Nanobody design against a YCII-related domain-containing protein

The target is a YCII-related domain-containing protein from Sphingomonadales, and the sequence used here may be a single domain of it. The binding site spans a helix and the strand beside it.

Target sequence: MTQKLFAIVAHDNPGGSAARKQYRDGHLDHFRQIASSIAVAGPLIDGNGDSAGSLIIVKADSARAALQLLDGDPFVSKGVWSEFDVKAFKAASGEWV

Starting nanobody (VHH): QVQLQESGGGLVQAGGSLRLSCAASGGISKVRIIAWFRQAPGKAREFAAGIFTDVDETDYEDSVKGRFTISRDNAKNTMYLQMNSLKPEDTAVYYCAAGNIRRGPSTLDPNSFAYWGKGTQVTVSS

The two are predicted to dock like this:
Amino acid sequence: MTQKLFAIVAHDNPGGSAARKQYRDGHLDHFRQIASSIAVAGPLIDGNGDSAGSLIIVKADSARAALQLLDGDPFVSKGVWSEFDVKAFKAASGEWV
Amino acid sequence: QVQLQESGGGLVQAGGSLRLSCAASGGISKVRIIAWFRQAPGKAREFAAGIFTDVDETDYEDSVKGRFTISRDNAKNTMYLQMNSLKPEDTAVYYCAAGNIRRGPSTLDPNSFAYWGKGTQVTVSS
Repeated sequence: MTQKLFAIVAHDNPGGSAARKQYRDGHLDHFRQIASSIAVAGPLIDGNGDSAGSLIIVKADSARAALQLLDGDPFVSKGVWSEFDVKAFKAASGEWV
Repeated sequence: QVQLQESGGGLVQAGGSLRLSCAASGGISKVRIIAWFRQAPGKAREFAAGIFTDVDETDYEDSVKGRFTISRDNAKNTMYLQMNSLKPEDTAVYYCAAGNIRRGPSTLDPNSFAYWGKGTQVTVSS
């Protein structure tokens, strides 16, 4: 069975750029722990060049399982991210960079 | 804004069934989660069943899996909870709720839900 992909958009709280700096090391440590589940991830950049959120595409069996991958991330527990969108994703076209 | 109203609660004997309805007005298609919570006497309000609306995926607490079925009819702006094989421990006030995915994204915390119904009592006698 082909494992499902989910696209998660995590939205930063106001002031999130400073909080990202403070908790960056813990965030990166968490992403290393879940690396085998990540298809691609990175910050979303606003019109001023500042981080405004994250796009995180993961392998998971359900939307809730996809969100569970983020549970250990300090961006969740410390409130860097305020809100999440989740959608099912099919990789149809493109190359990663 | 979204307004929610539950119906269908009542008294039923153990082993019986009830179907709850939650009628919604406003932009319920704009929320990312619609759900049923329940609150037993003296306990916190706890998630029972929900639908992640963008992916149309259902989720259930372990204690109700296989007995409860959540569904929706988008044309009628109505969510349903079919409750079968009811047990006395299912006795609670049942609330429908709607919201977005916020802090604690996998836990479906009540604080993530902006819109709540007033609740409907379900009592399961032994």

Numbering runs sequentially along each chain, with no antibody scheme. On the target, the helical side presents A63, R64, L67, Q68 and D71, with V76 nearby, and the strand runs from S82 to A88. The nanobody reaches them mainly through CDR2 and CDR3. All structures and binding changes here come from computer prediction, with nothing measured in the lab. Each round makes one or more swaps in the template, the best design so far.

Round 1 sets E57D against the template, and the predicted binding advantage goes to the template by a wide margin. In CDR2, E57 lies against target F6, S62 and A63 and hydrogen bonds to the A63 backbone. The variant cannot be placed with confidence. Aspartate keeps the charge but is one carbon shorter, so reach probably matters here.

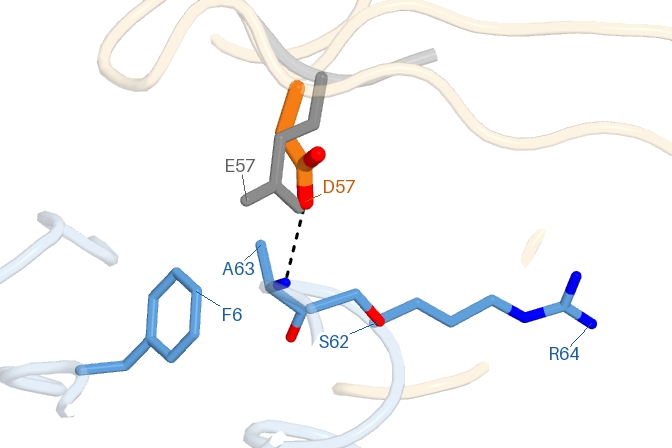
E57D beside target F6, S62, A63 and R64, with the old side chain in gray, the new one in orange and target residues in blue. Throughout, dashed lines are the polar contacts of just the one model drawn; the discussion ignores those that don't recur across predictions.

The R32I/R102N variant of round 2 is dropped, as it is predicted to bind far worse. R32 in CDR1 forms a salt bridge with target D85, and R102 in CDR3 forms one with E83. Neither replacement is charged, and no reliable complex emerges. The acidic strand probably needs positive partners, though the two losses cannot be weighed separately.

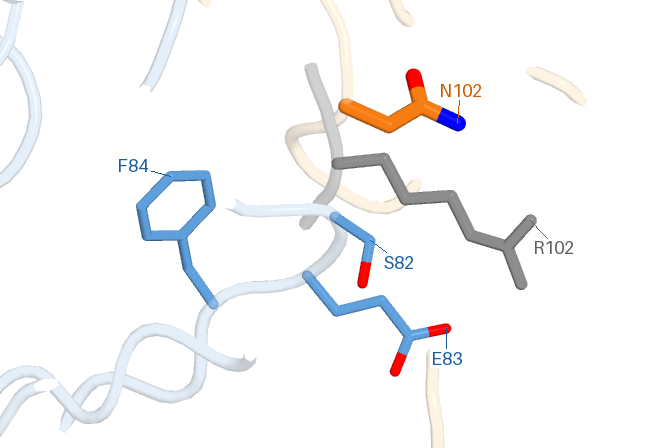
R102N with target S82, E83 and F84.

When D59G/L108I is applied in round 3, binding should weaken sharply. Both original residues rest against target R64, D59 from CDR2 with a salt bridge and L108 from CDR3 with its nonpolar side chain. Glycine removes the acid and isoleucine moves the branch point, so either could disturb the fit around R64. The variant's placement is uncertain.

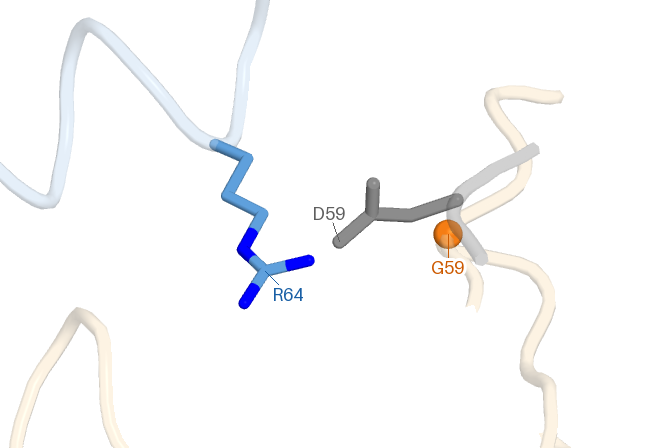
D59G with target R64.

Round 4 compares R103G/S106G with the template, and the variant has a large advantage in predicted binding. In CDR3, R103 only grazes target V76 and S82, and G103 similarly grazes V76 and F84. S106 touches Q68 and hydrogen bonds to D71 and, through its backbone, to R64, whereas G106 holds no steady contact. These contacts do not explain the gain. Glycine may let the loop settle into a better shape, but neither swap can be credited alone. Both enter the template.

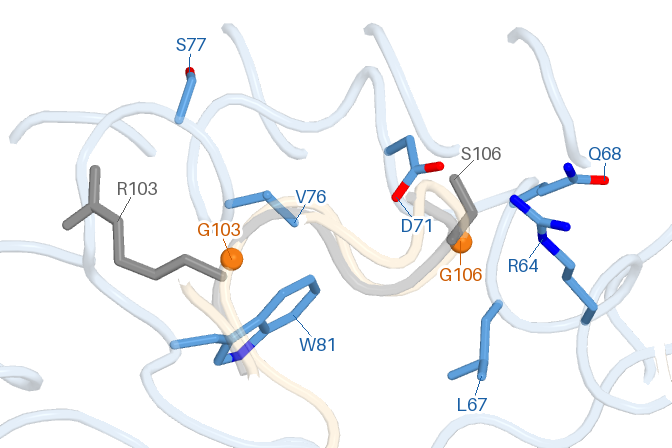
R103G/S106G near target R64, L67, Q68, D71 and V76.

Round 5's N100G/G103F variant is discarded, with much poorer predicted binding. N100 in CDR3 sits against target E83, while G103 skims V76 and F84. The variant has no dependable bound arrangement. Glycine gives up the side chain facing E83, and a phenyl ring may crowd the loop at 103.

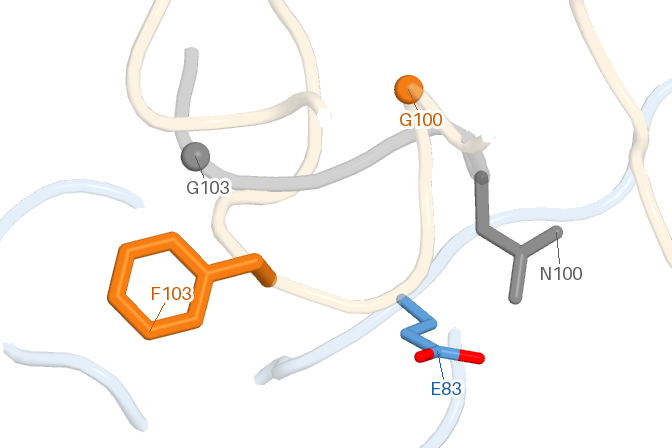
N100G/G103F near target E83, with the variant laid onto the earlier design's pose.

With D59T in round 6, the hold on the target is expected to weaken greatly. Threonine cannot reproduce the salt bridge from D59 to target R64, and the complex is no longer confidently modelled. This swap stands alone and agrees with round 3, which suggests that R64 needs a negative charge opposite it.

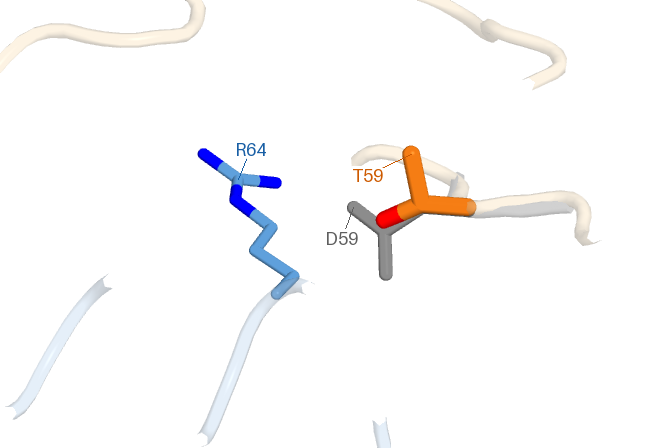
D59T with target R64, the variant laid onto the earlier design's pose.

In round 7, F52M/G104L against the template leaves the template far ahead in predicted binding. The F52 ring in CDR2 covers target R64 and L67, and G104 in CDR3 just brushes D71 and V76. No trustworthy placement is found for the variant. Flexible methionine may be a poor substitute for a flat ring, or leucine may not fit the loop at 104.

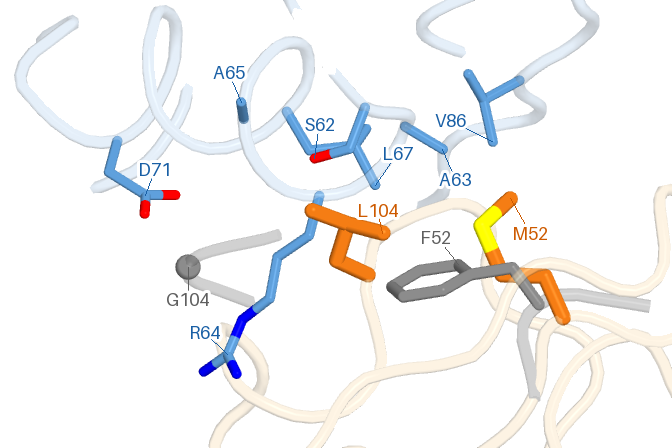
F52M/G104L near target R64, L67 and D71, with the variant laid onto the earlier design's pose.

The R32Y/G103E variant of round 8 is set aside, being modelled as a far weaker binder. Tyrosine cannot replace the salt bridge between R32 and target D85. Glutamate at 103 puts a charge where glycine lightly meets nonpolar V76 and F84. Either could be responsible, and the variant's position is too uncertain to read contacts from.

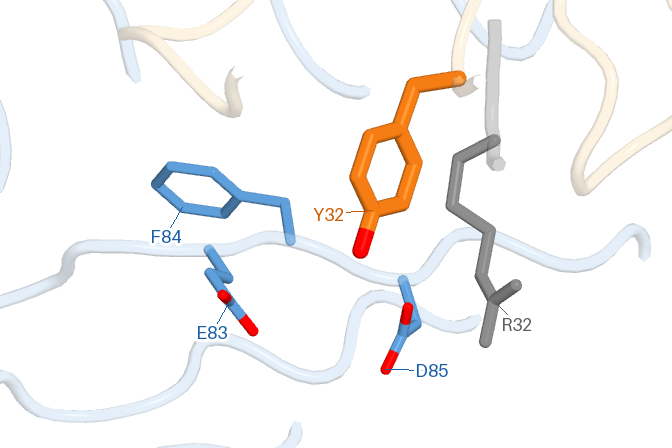
R32Y with target E83, F84 and D85.

When F52L/G106P is applied in round 9, binding should fall off steeply. L52 touches target A63 in place of the ring's partners, R64 and L67. P106 lies against R64, L67 and Q68, where glycine has no steady contact. Binder P105 also gains Q68 and D71, and E57 hydrogen bonds to the R64 backbone. The added contacts evidently do not compensate, perhaps because the ring is missed or because proline constrains the loop badly at 106.

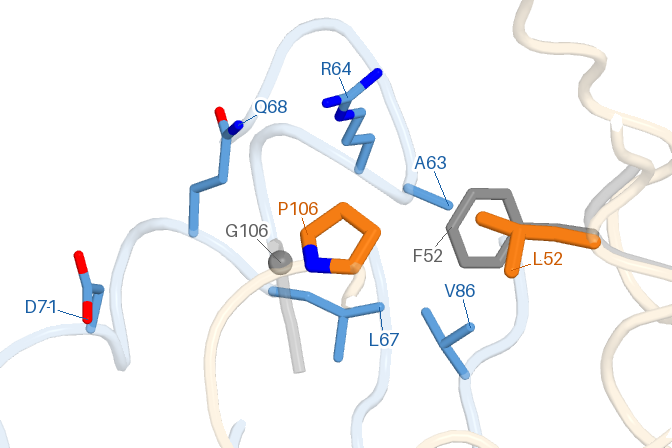
G106P/F52L with target A63, R64, L67, Q68 and D71.

Round 10 pits G104P against the template, and predicted binding favors the variant. Where glycine hardly reaches target D71 and V76, proline rests against both. Its neighbors engage too, with P105 now touching D71 and T107 hydrogen bonding to it. The compact ring probably fills a small gap while fixing the loop in a useful shape, which leucine would not do. G104P joins the template.

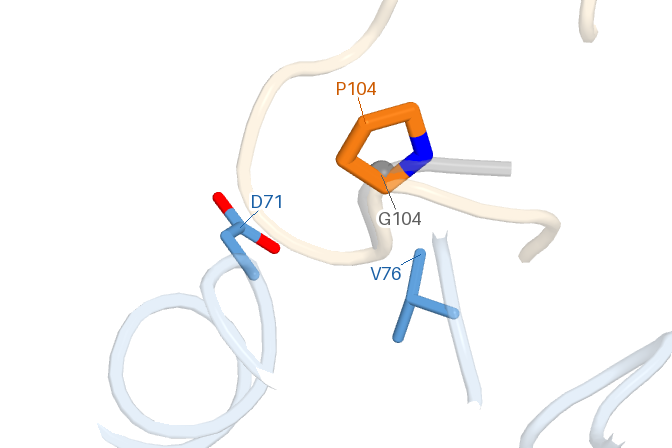
G104P with target D71 and V76.

The V55F variant of round 11 is not kept, since it is predicted to bind worse. V55 in CDR2 touches target K87 and A88. Phenylalanine keeps these and adds F6, A63 and V86, while binder F52 gains A63 and V86. Binder D54 also loses its close approach to the like-charged D85. However, the hydrogen bond from T107 to D71 disappears, so the larger ring may shift the nanobody at the expense of CDR3.

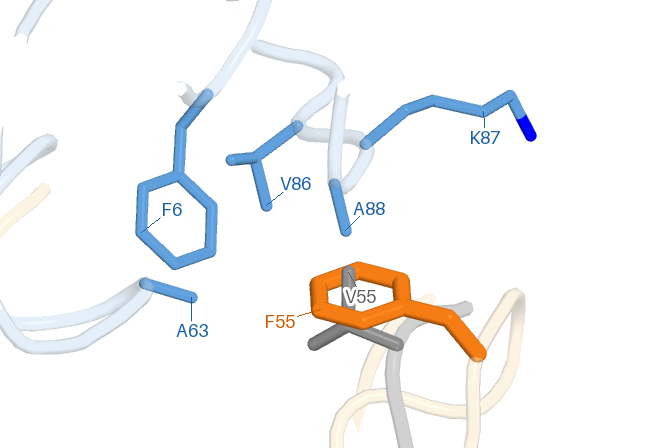
V55F with target F6, A63, V86, K87 and A88.

Applying I101M/L108I in round 12 should weaken binding substantially. M101 still touches target L67 and F84 but lacks the backbone-to-backbone hydrogen bond that I101 makes with F84. I108 still meets R64, although T107 loses its backbone hydrogen bond to that residue, and N100 gains a hydrogen bond to E83. The lost backbone bonds are a plausible cause, but cannot be assigned to one swap.

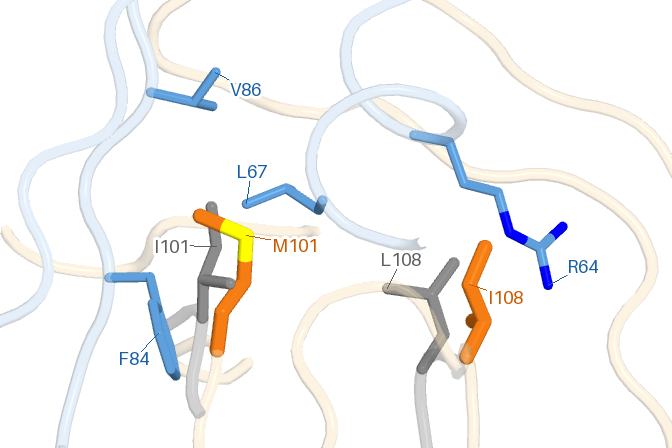
I101M/L108I with target R64, L67, F84 and V86.

In round 13, I101W versus the template gives the template a large predicted advantage. I101 nestles against target L67 and F84 with its backbone bonded to the strand, whereas the tryptophan variant finds no convincing fit. The indole is probably too large. Together with round 12, this suggests a spot suited to a compact, branched side chain.

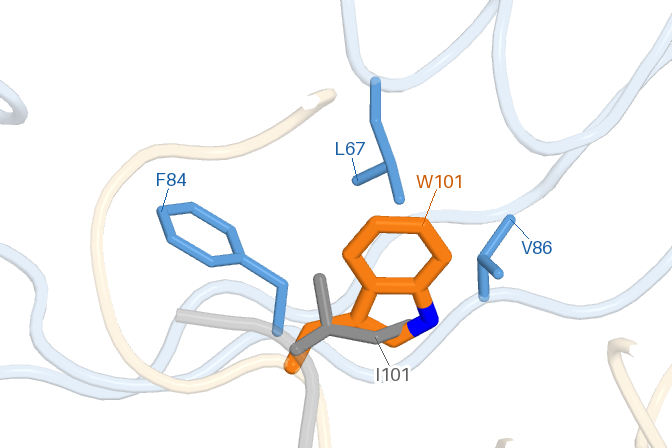
I101W with target L67, F84 and V86.

Round 14's V55E/R102T variant is dropped for far weaker predicted binding. Glutamate replaces a small nonpolar contact with target K87 and A88, and threonine gives up the salt bridge to E83. The binding mode becomes uncertain. Although glutamate could in principle pair with K87, both swaps make the binder more negative opposite a strand carrying E83 and D85.

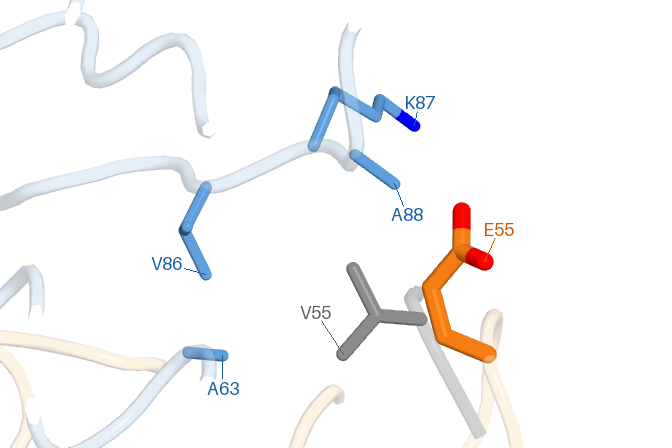
V55E near target V86, K87 and A88, with the variant laid onto the earlier design's pose.

When G106K/T107S is applied in round 15, binding should weaken. In the current template, the G106 backbone hydrogen bonds to target R64 and D71, and T107 bonds to both as well. K106 only skims these residues, and S107 has no lasting contact. N100 gains a hydrogen bond to E83 and P104 reaches L70, but P105 loses D71 and V76, and D54 no longer lies against K87. The loop appears to slip on the helix, with no salt bridge from the lysine to D71 in return.

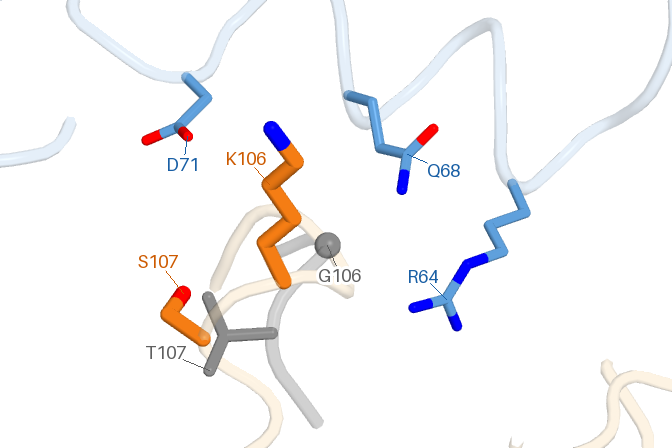
G106K/T107S near target R64, Q68 and D71, with the old binder laid onto the new pose.

Round 16 sets N100R against the template, and the variant has the advantage in predicted binding. N100 makes only marginal contact with target E83 in this template. Arginine lies along E83 and forms salt bridges with both E83 and D85. Its length and charge seem well matched to the acidic strand, and the swap is kept.

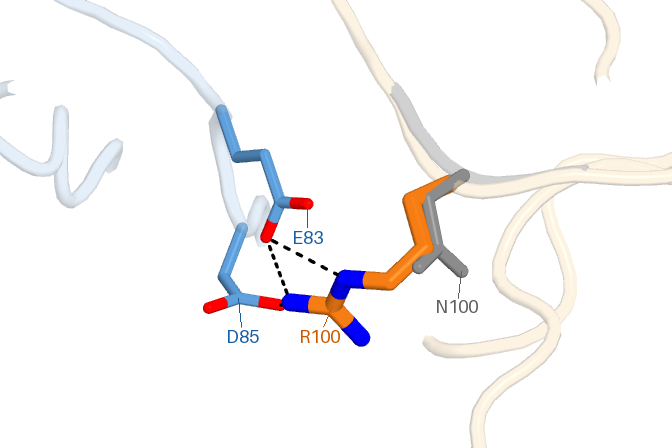
N100R with target E83 and D85.

The best design overall is therefore N100R/R103G/G104P/S106G, with every change in CDR3. It is predicted to bind far better than the starting nanobody, with a confidently modelled interface.

Final sequence: QVQLQESGGGLVQAGGSLRLSCAASGGISKVRIIAWFRQAPGKAREFAAGIFTDVDETDYEDSVKGRFTISRDNAKNTMYLQMNSLKPEDTAVYYCAAGRIRGPPGTLDPNSFAYWGKGTQVTVSS

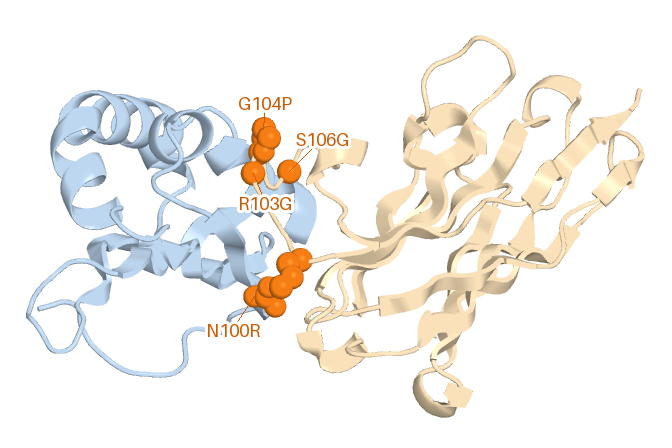
The final complex, with the target in pale blue, the binder in pale orange and the side chains that differ from the start as orange spheres.

For this target, the predictions favor matched charges around a close-fitting nonpolar center. Binder R32, R100 and R102 answer target E83 and D85, while D59 pairs with R64 and D54 with K87. Position 57 prefers the reach of glutamate toward the A63 backbone. In the center, I101 fits against L67 and F84 and bonds to the strand backbone, with F52 over R64 and L67 and L108 beside R64. Along the helix, the favored loop has glycine at 103 and 106, prolines at 104 and 105 against D71 and V76, and hydrogen bonds from G106 and T107 to R64 and D71.

The predictions argue against shortening E57, neutralizing D59, or adding bulk at 55 or 101. Removing R32, R102 or F52, changing L108, and enlarging 103 or 106 also look unfavorable, though these are seen only in paired swaps. Extra contacts alone are a poor guide, especially when they come at the cost of CDR3's hydrogen bonds to the target.